# A nanobody against ribonuclease VapC, mutant by mutant

The target was ribonuclease VapC from Pseudomonadota.

Target sequence: MIALDSSALIALVQNEPEAQRIAERMAAAAKWLIGYPTELELHMVTAGKSNEAAARQVLHRLIGDAERISFDRVHLTAAQLAFDRFGKGRHPAALNYGDCMAYAVARVANCPLLYKGEDFARTDIRPVL

Starting nanobody, numbered sequentially along the chain: EVQLVESGGGVVQPGGSLRLSCAASGFTSVLDEMYWYRQAAGIERELIAAINYLGRADYVDSVKGRFTISRDNSENTMYLQMNSLRAEDTGLYYCARLQVSLDSPSVDEEDNISWGQGTLVTVSS

Structure prediction before any mutation:
């Protein structure tokens, strides 16, 4: 079971150098979790690079099998703690709003987070990569 | 325009192995899915294996454990490894690709499927 951050999914969509490794890790995982806030972020980024219809297709095709996680009070607490410890302007990890949303899903589910880049690597979250 | 070219068909004895390839031309998308179909004489084409861009594979029961579908996204090529071949595996094997354009996506999947010409597999003693 893994949680998905938008940074990894965007790397897939844009065929970045890490895309093959990310695809292999997603295929190996029995279950994917994505928070609705992270799904919105992926939609907005994809629509900005192309159009809204393409964004909906990317979501359907790429992560249609993912379990969607509602953002509730338990996730808010985890996201607030992530911001307090690792937030932009507070820590070198510099987690932004979207990062805290993805962090919260992985933390509450107690599973690794699939991400790309250095920000989450400077936190206590377990990586998939 | 997507063009699909199958290769690797041939004549093999029962219990033997073959590896089919499907080279696809045109753009690659994370939305693409690829399929192997087969058609025995006098029978409609049947789906036997499917693979998505992420490498997740599905099989019909009659080939599970004997056939393995794979793809190489950097080469835009799909493969079907066929082991423990049986006489009933004889037929034309078709590659198919479901294509979704990021610029003009369609919801009707049947309109977006491209087909290869087929490669003949004959399993006989």
């Amino acid at each position: 079971m893994i949680a998905l951050d938008s940074s990894a999914l965007i790397a897939l969509v844009q065929n970045e150098p890490e895309a093959q490794r990310i695809a292999e890790r997603m295929a190996a995982a029995a279950k994917w979790l994505i928070g609705y806030p992270t799904e919105l972020e992926l939609h907005m980024v994809t629509a900005g690079k192309s159009n809204e219809a393409a964004a909906r297709q990317v979501l359907h095709r790429l992560i249609g099998d993912a379990e969607r996680i509602s953002f509730d009070r338990v996730h808010l607490t985890a996201a607030q703690l992530a911001f307090d410890r690792f937030g932009k302007g507070r820590h070198p990890a510099a987690l932004n709003y979207g990062d805290c949303m993805a962090y919260a899903v992985a933390r509450v589910a107690n599973c690794p987070l699939l991400y790309k880049g250095e920000d989450f690597a400077r936190t206590d979250i377990r990586p998939v990569l | 325009e997507v063009q699909l070219v199958e290769s690797g068909g041939g004549v093999v004895q029962p219990g033997g192995s073959l590896r089919l390839s499907c080279a696809a031309s045109g753009f690659t998308s994370v939305l693409d899915e690829m399929y192997w179909y087969r058609q025995a004489a006098g029978i409609e084409r049947e789906l036997i294996a499917a693979i998505n861009y992420l490498g997740r594979a599905d099989y019909v029961d009659s080939v599970k454990g004997r056939f393995t579908i794979s793809r190489d996204n950097s080469e835009n090529t799909m493969y079907l490894q066929m082991n423990s071949l049986r006489a009933e595996d004889t037929g034309l094997y078709y590659c198919a690709r479901l294509q979704v354009s990021l610029d003009s996506p369609s919801v009707d999947e049947e309109d977006n499927i491209s087909w290869g010409q087929g490669t003949l597999v004959t399993v006989s003693s």

All structures and binding effects described here were computed, not measured.

## CDR1 and the target's N15 loop

The first mutant carried V30->W in the nanobody's CDR1, and computed binding went up sharply. The starting design could not be placed on the target with confidence. With W30, the nanobody lay against target N15, A19 and Q20 and made a backbone hydrogen bond to N15. The broad ring probably covered this junction of loop and helix better than a small valine could. This mutant became the working design, the base and comparison for further mutants until one improved on it.

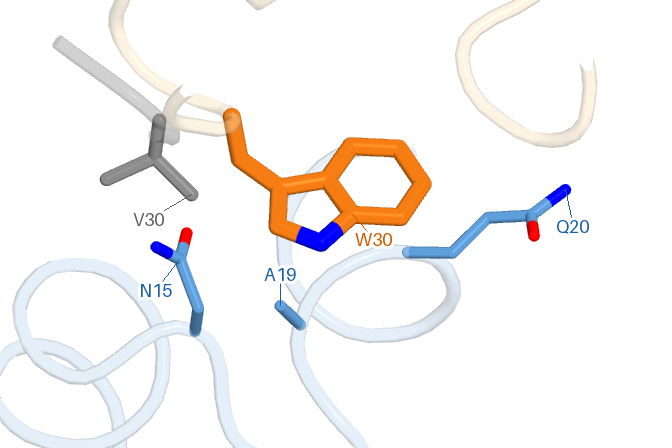
V30->W near target N15, A19 and Q20, with the old binder laid onto the new pose, the old side chain in gray, the new one in orange and target residues in blue. Only one of the repeated predictions is pictured each time, with dashes for its possible hydrogen bonds; the text goes by what most predictions agree on, which may be fewer bonds.

Next door, S29->Y sent computed binding far down. The serine had only grazed target N15, yet with tyrosine the whole nanobody lacked a reliable placement. So faint a contact did not explain so large a loss.

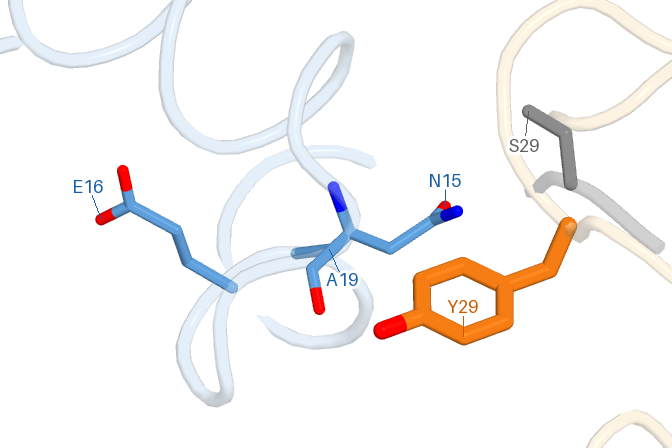
S29->Y laid onto the earlier design's pose, with target N15, E16 and A19.

## CDR2 near target W32, and the edge of CDR1

With L54->F/R56->I in CDR2, computed binding went down. F54 kept the leucine's contacts with target A23, M26, A27 and W32 and added L62. I56 rested against target D65 but could not make the arginine's hydrogen bond to the A27 backbone. The nanobody also shifted, losing the hydrogen bonds from its W30 to target N15 and from its Y53 to target L62. Either mutation could have been responsible.

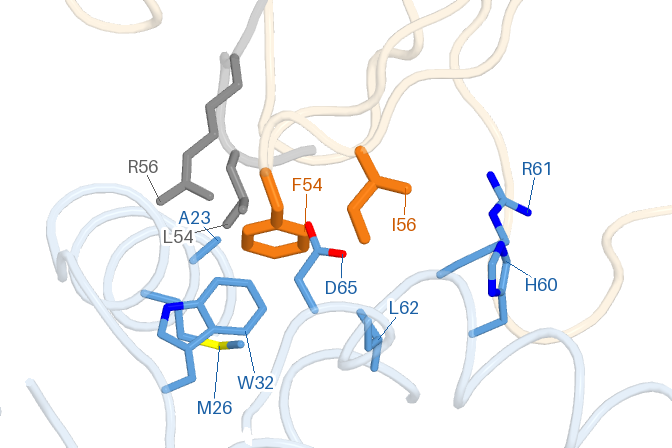
L54->F/R56->I with target A23, M26, W32, L62 and D65.

Computed binding rose with L54->V/G55->R. The smaller valine let go of target A23 but stayed on the hydrophobic patch of M26, A27 and W32. Nanobody R55 brushed target E24, where glycine had made no lasting contact, while nanobody W30 lost target A19. A better fit for valine or a favorable charge near E24 might have helped, but the two were not tested apart. Both entered the working design.

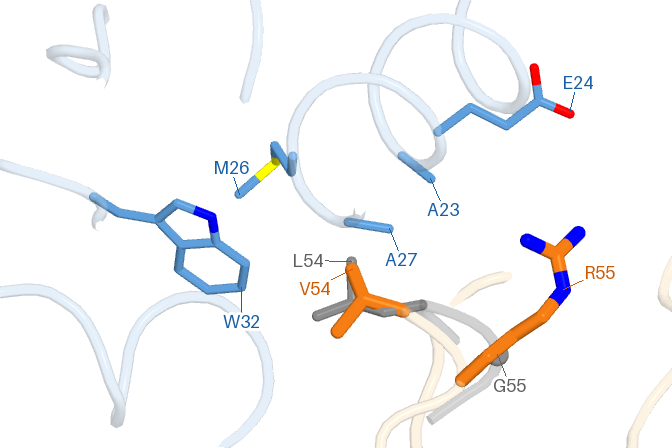
L54->V/G55->R with target A23, E24, M26, A27 and W32.

On this new background, S29->Y left computed binding about the same. The serine had no stable partner, the tyrosine only skimmed target N15, and nanobody V107 gained a backbone hydrogen bond to target Q57. The mutation was not kept, but it showed how much one substitution's predicted effect could depend on the rest of the binder.

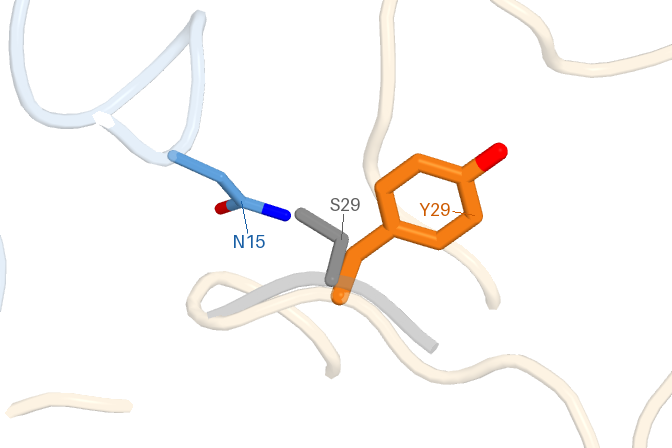
S29->Y beside target N15.

## CDR3 and the helix around target V58

V100->I in CDR3 made no real difference to computed binding. Both side chains sat against target V58 and R61, so the extra carbon found no new partner, although nanobody L31 picked up target L12. Valine stayed.

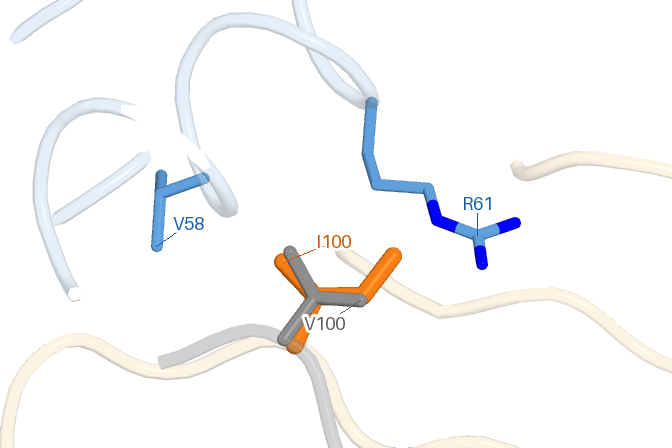
V100->I with target V58 and R61.

The pair S101->W/L102->Q lowered computed binding. Nanobody L102 had nestled among target V13, T46, K49, S50, A54 and V58, with a backbone hydrogen bond to S50. Glutamine hardly reached S50. The tryptophan, replacing a serine that had just grazed V58, took over the leucine's packing partners, and nanobody D103 made a backbone hydrogen bond to S50. The pocket was therefore still occupied, but perhaps less well by a bulky ring from the neighboring position.

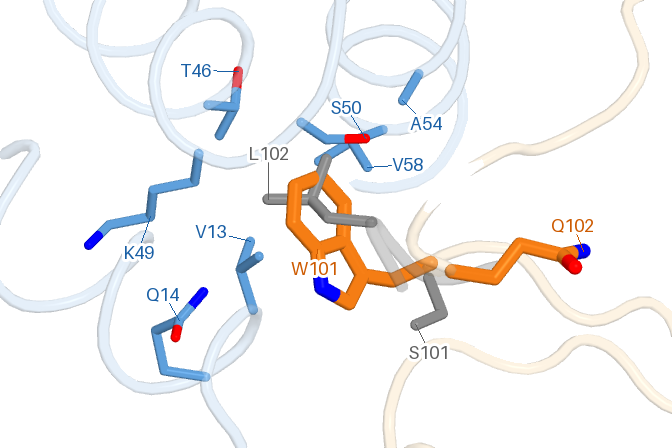
S101->W/L102->Q with target V13, T46, K49, S50, A54 and V58.

## The surface around target L62

Computed binding fell steeply with Y53->S in CDR2. The tyrosine had leaned on target L62 and hydrogen-bonded to its backbone, and the serine mutant had no dependable docking position. Serine was probably too small and polar to cover this hydrophobic spot.

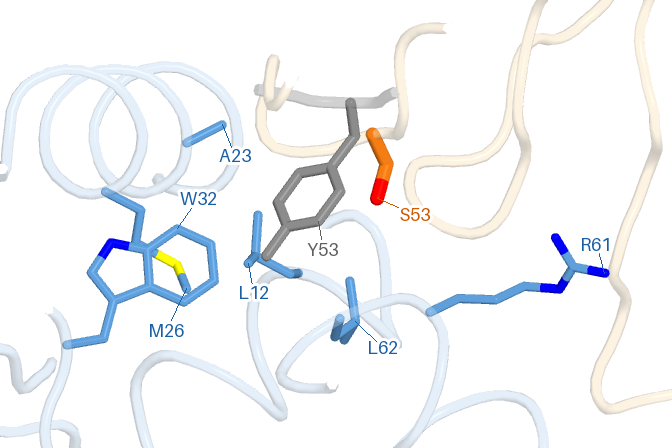
Y53->S with target L12, M26, W32 and L62.

L31->Q/L102->K also drove computed binding far down. In CDR1, L31 had bridged target V13 and L62, while CDR3's L102 had filled the pocket between target V13 and V58. With both replaced, no convincing complex emerged. Burying polar or charged groups in place of leucines is usually costly, though each mutation's share of the loss was unknown.

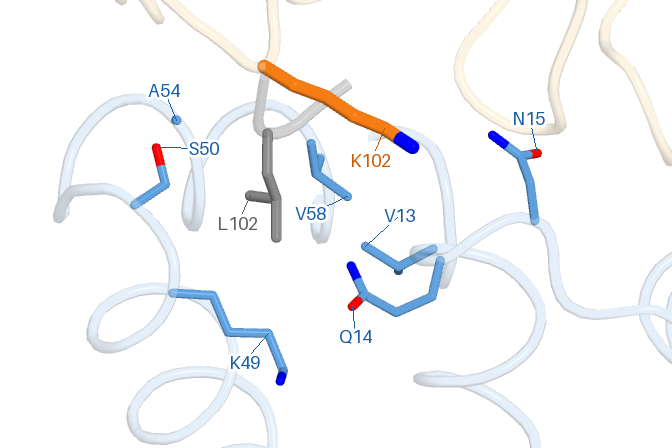
L102->K laid onto the earlier design's pose, with target V13, K49, S50, A54 and V58.

With Y53->H, computed binding went down. Histidine still touched target L62 but made no hydrogen bond to its backbone. Elsewhere, nanobody W30 regained target A19 and nanobody V107 made a backbone hydrogen bond to target Q57. A ring seemed to preserve more than serine had, although this smaller, more polar one was an incomplete substitute.

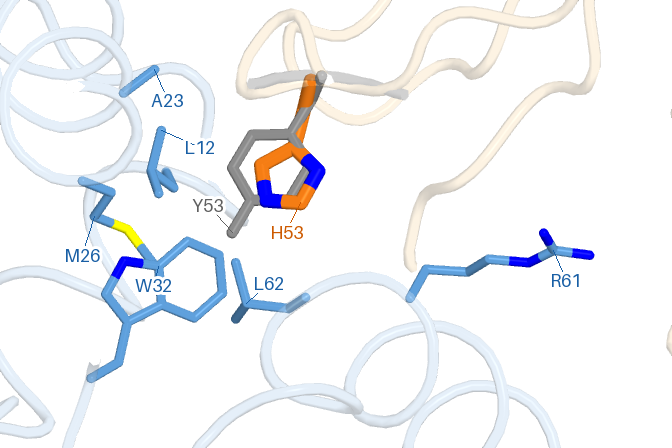
Y53->H with target L12, M26, W32 and L62.

Y53->Q/Q99->H brought a large drop in computed binding, and the nanobody could no longer be placed reliably. Q99 in CDR3 had made only glancing contact with target Q57, so removing the ring from target L62 was the likelier cause, though this pair could not establish that.

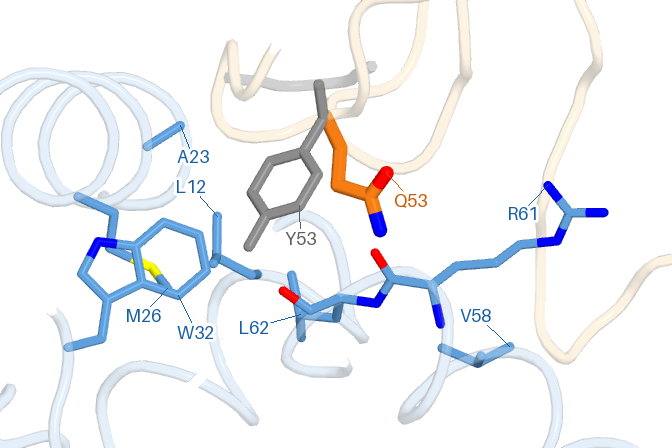
Y53->Q with target M26, W32, V58, R61 and L62.

## The N15 loop and the A27 patch

Back in CDR1, S29->Y/W30->Y raised computed binding. In the working design, W30 had been resting on target Q20 and A23. Y30 instead lay against N15, A19 and Q20 and made a backbone hydrogen bond to N15. Nanobody T28 and V107 added backbone hydrogen bonds to target N15 and Q57, respectively, while Y29 only brushed N15.

Since S29->Y alone had been neutral on the same background, the gain pointed to Y30, alone or together with Y29. Its smaller ring may have let CDR1 settle closer to the target loop. Both mutations were carried forward.

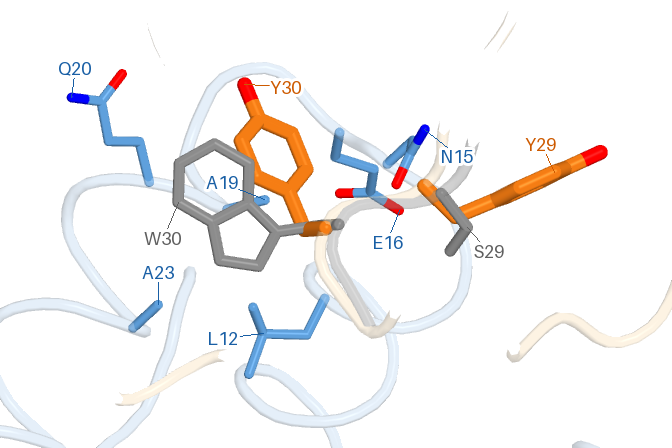
S29->Y/W30->Y with target N15, A19, Q20 and A23.

Computed binding dropped with V54->A/E109->P. In CDR2, alanine kept target A27 and W32 but fell short of M26. In CDR3, E109 had lain against target Q57 and formed a salt bridge with R61, whereas proline scarcely met Q57 and had no charge to offer. Other contacts rearranged too, with nanobody Y29 gaining a hydrogen bond to the target V13 backbone and Y30 losing its bond to N15. Lost packing and lost charge pairing were both plausible causes.

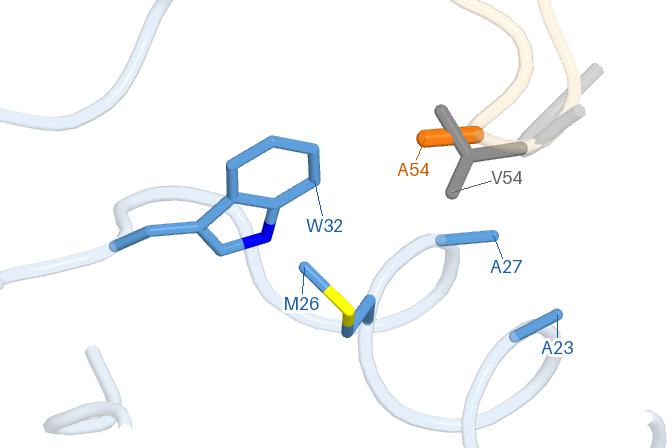
V54->A with target A23, M26, A27 and W32.

## Between target M26 and L62

Y53->F left computed binding essentially unchanged. Phenylalanine kept the tyrosine's contacts with target M26 and L62 and added L12, while giving up the hydrogen bond to the L62 backbone. This suggested that the ring mattered more than its hydroxyl. The working design retained tyrosine.

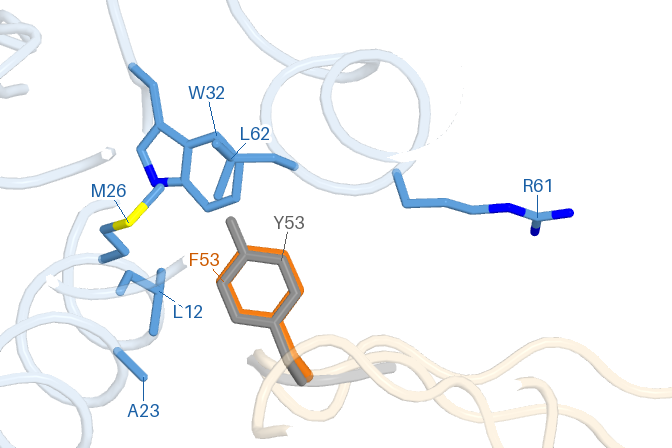
Y53->F with target L12, M26 and L62.

Y53->W/V54->L took computed binding down. Tryptophan spread beyond target M26 and L62 to L12, A23 and W32, and hydrogen-bonded to the backbone of R61 instead of L62. Leucine kept target A27 and W32 but lost M26. Two enlarged neighbors may have crowded each other, and the wider reach of the ring did not translate into a predicted gain.

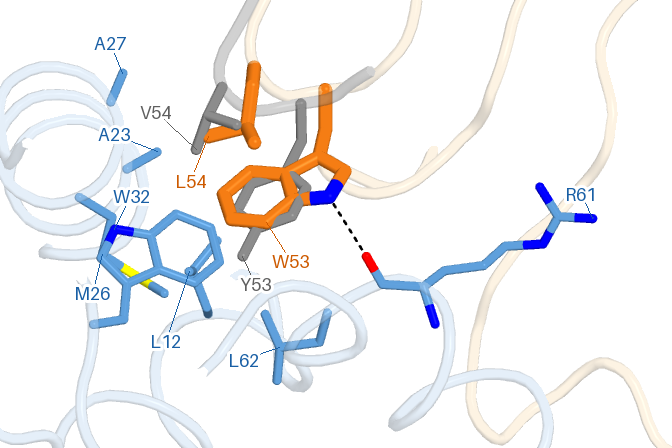
Y53->W/V54->L with target L12, A23, M26, A27, W32, R61 and L62.

With Y53->K/D108->E, computed binding went down a long way. Lysine left target M26 and L62 and only grazed A23 and A27, and CDR1 lost both backbone hydrogen bonds to target N15. The CDR3 mutation removed just a faint contact with target Q57. A flexible, charged chain in the ring's hydrophobic site was the more probable problem, though it was not tested alone.

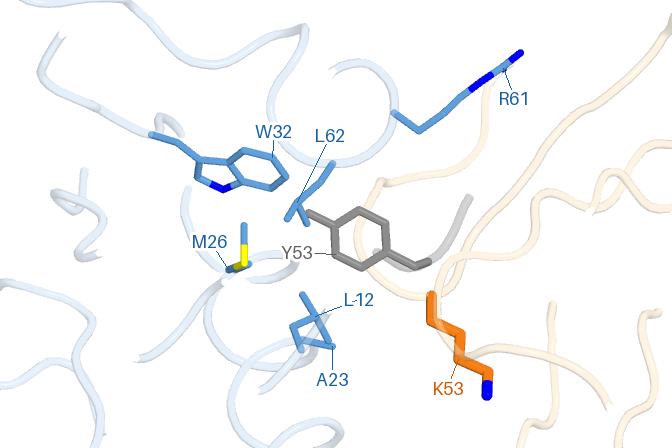
Y53->K with target A23, M26, W32 and L62.

## Around target V13

L31->F in CDR1 reduced computed binding. Leucine had spanned target V13 and L62, whereas phenylalanine left V13 and lay on V58, R61 and L62. Nanobody Y30 also lost target A19, and new contacts, including a hydrogen bond from nanobody Y35 to target R61, did not compensate. The flat ring apparently fitted this space less well than the branched leucine.

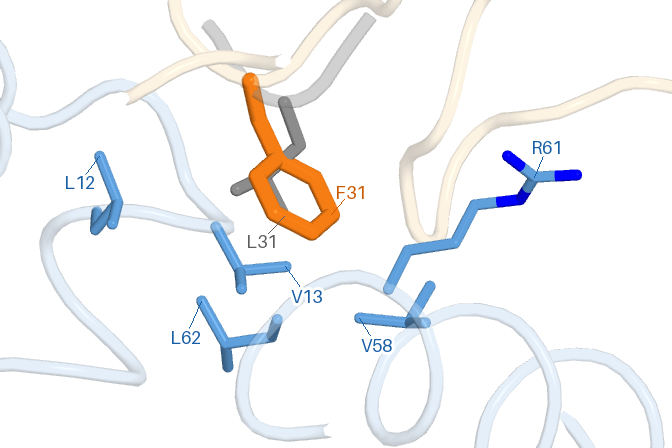
L31->F with target V13, V58, R61 and L62.

Computed binding fell sharply with R56->T/L102->I. In CDR2, R56 had lain against target W32 and formed a salt bridge with D65, while threonine barely reached D65. In CDR3, isoleucine kept the backbone hydrogen bond to target S50 but no longer packed against S50 or A54. Nanobody L31 also lost target V13. The missing salt bridge, the differently branched side chain in the pocket, or both could have accounted for the fall.

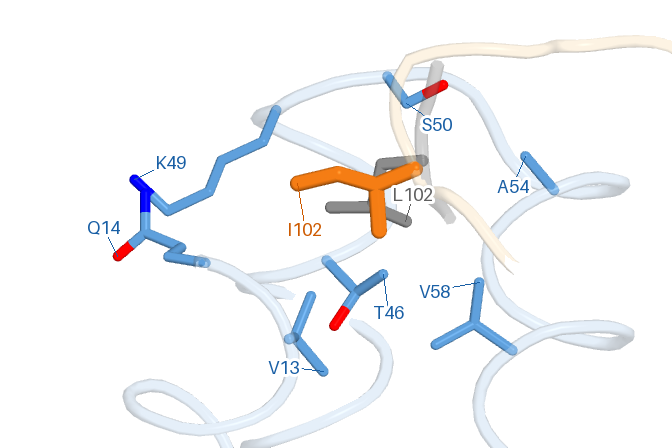
L102->I with target V13, T46, K49, S50, A54 and V58.

## The whole interface

The best design overall differed from the start by S29->Y/V30->Y/L54->V/G55->R. Its computed binding was far higher, and its interface was predicted with confidence.

Final sequence: EVQLVESGGGVVQPGGSLRLSCAASGFTYYLDEMYWYRQAAGIERELIAAINYVRRADYVDSVKGRFTISRDNSENTMYLQMNSLRAEDTGLYYCARLQVSLDSPSVDEEDNISWGQGTLVTVSS

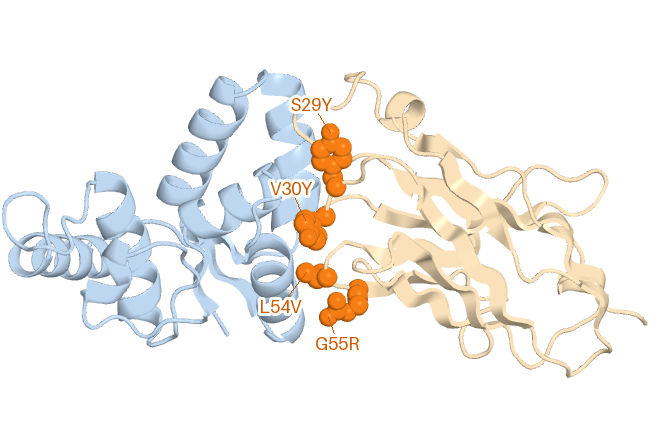
The final complex, with the target in pale blue, the nanobody in pale orange and side chains that differ from the start as orange spheres.

The predictions favored a binder with hydrophobic side chains of closely matched size. In CDR1, that meant an aromatic residue at position 30, best as tyrosine alongside Y29, against target N15, A19 and Q20, and leucine at 31 across target V13 and L62. In CDR2, it meant tyrosine or phenylalanine at 53 on target M26 and L62, and valine at 54, introduced together with R55, on target M26, A27 and W32. In CDR3, valine or isoleucine served at 100, and the favored designs kept leucine at 102 in the pocket lined by target V13, T46, A54 and V58.

Polar contacts completed the modelled interface. Nanobody R56 paired with target D65, nanobody E33 and E109 paired with target R61, and backbone hydrogen bonds tied CDR1 to target N15 and CDR3 to target Q57.

The predictions argued against small or polar residues at binder position 53 and against phenylalanine at 31. With less certainty, because the mutations came in pairs, they also disfavored a charge at 53, enlarging 53 and 54 together, replacing L102, and giving up the charges at 56 and 109.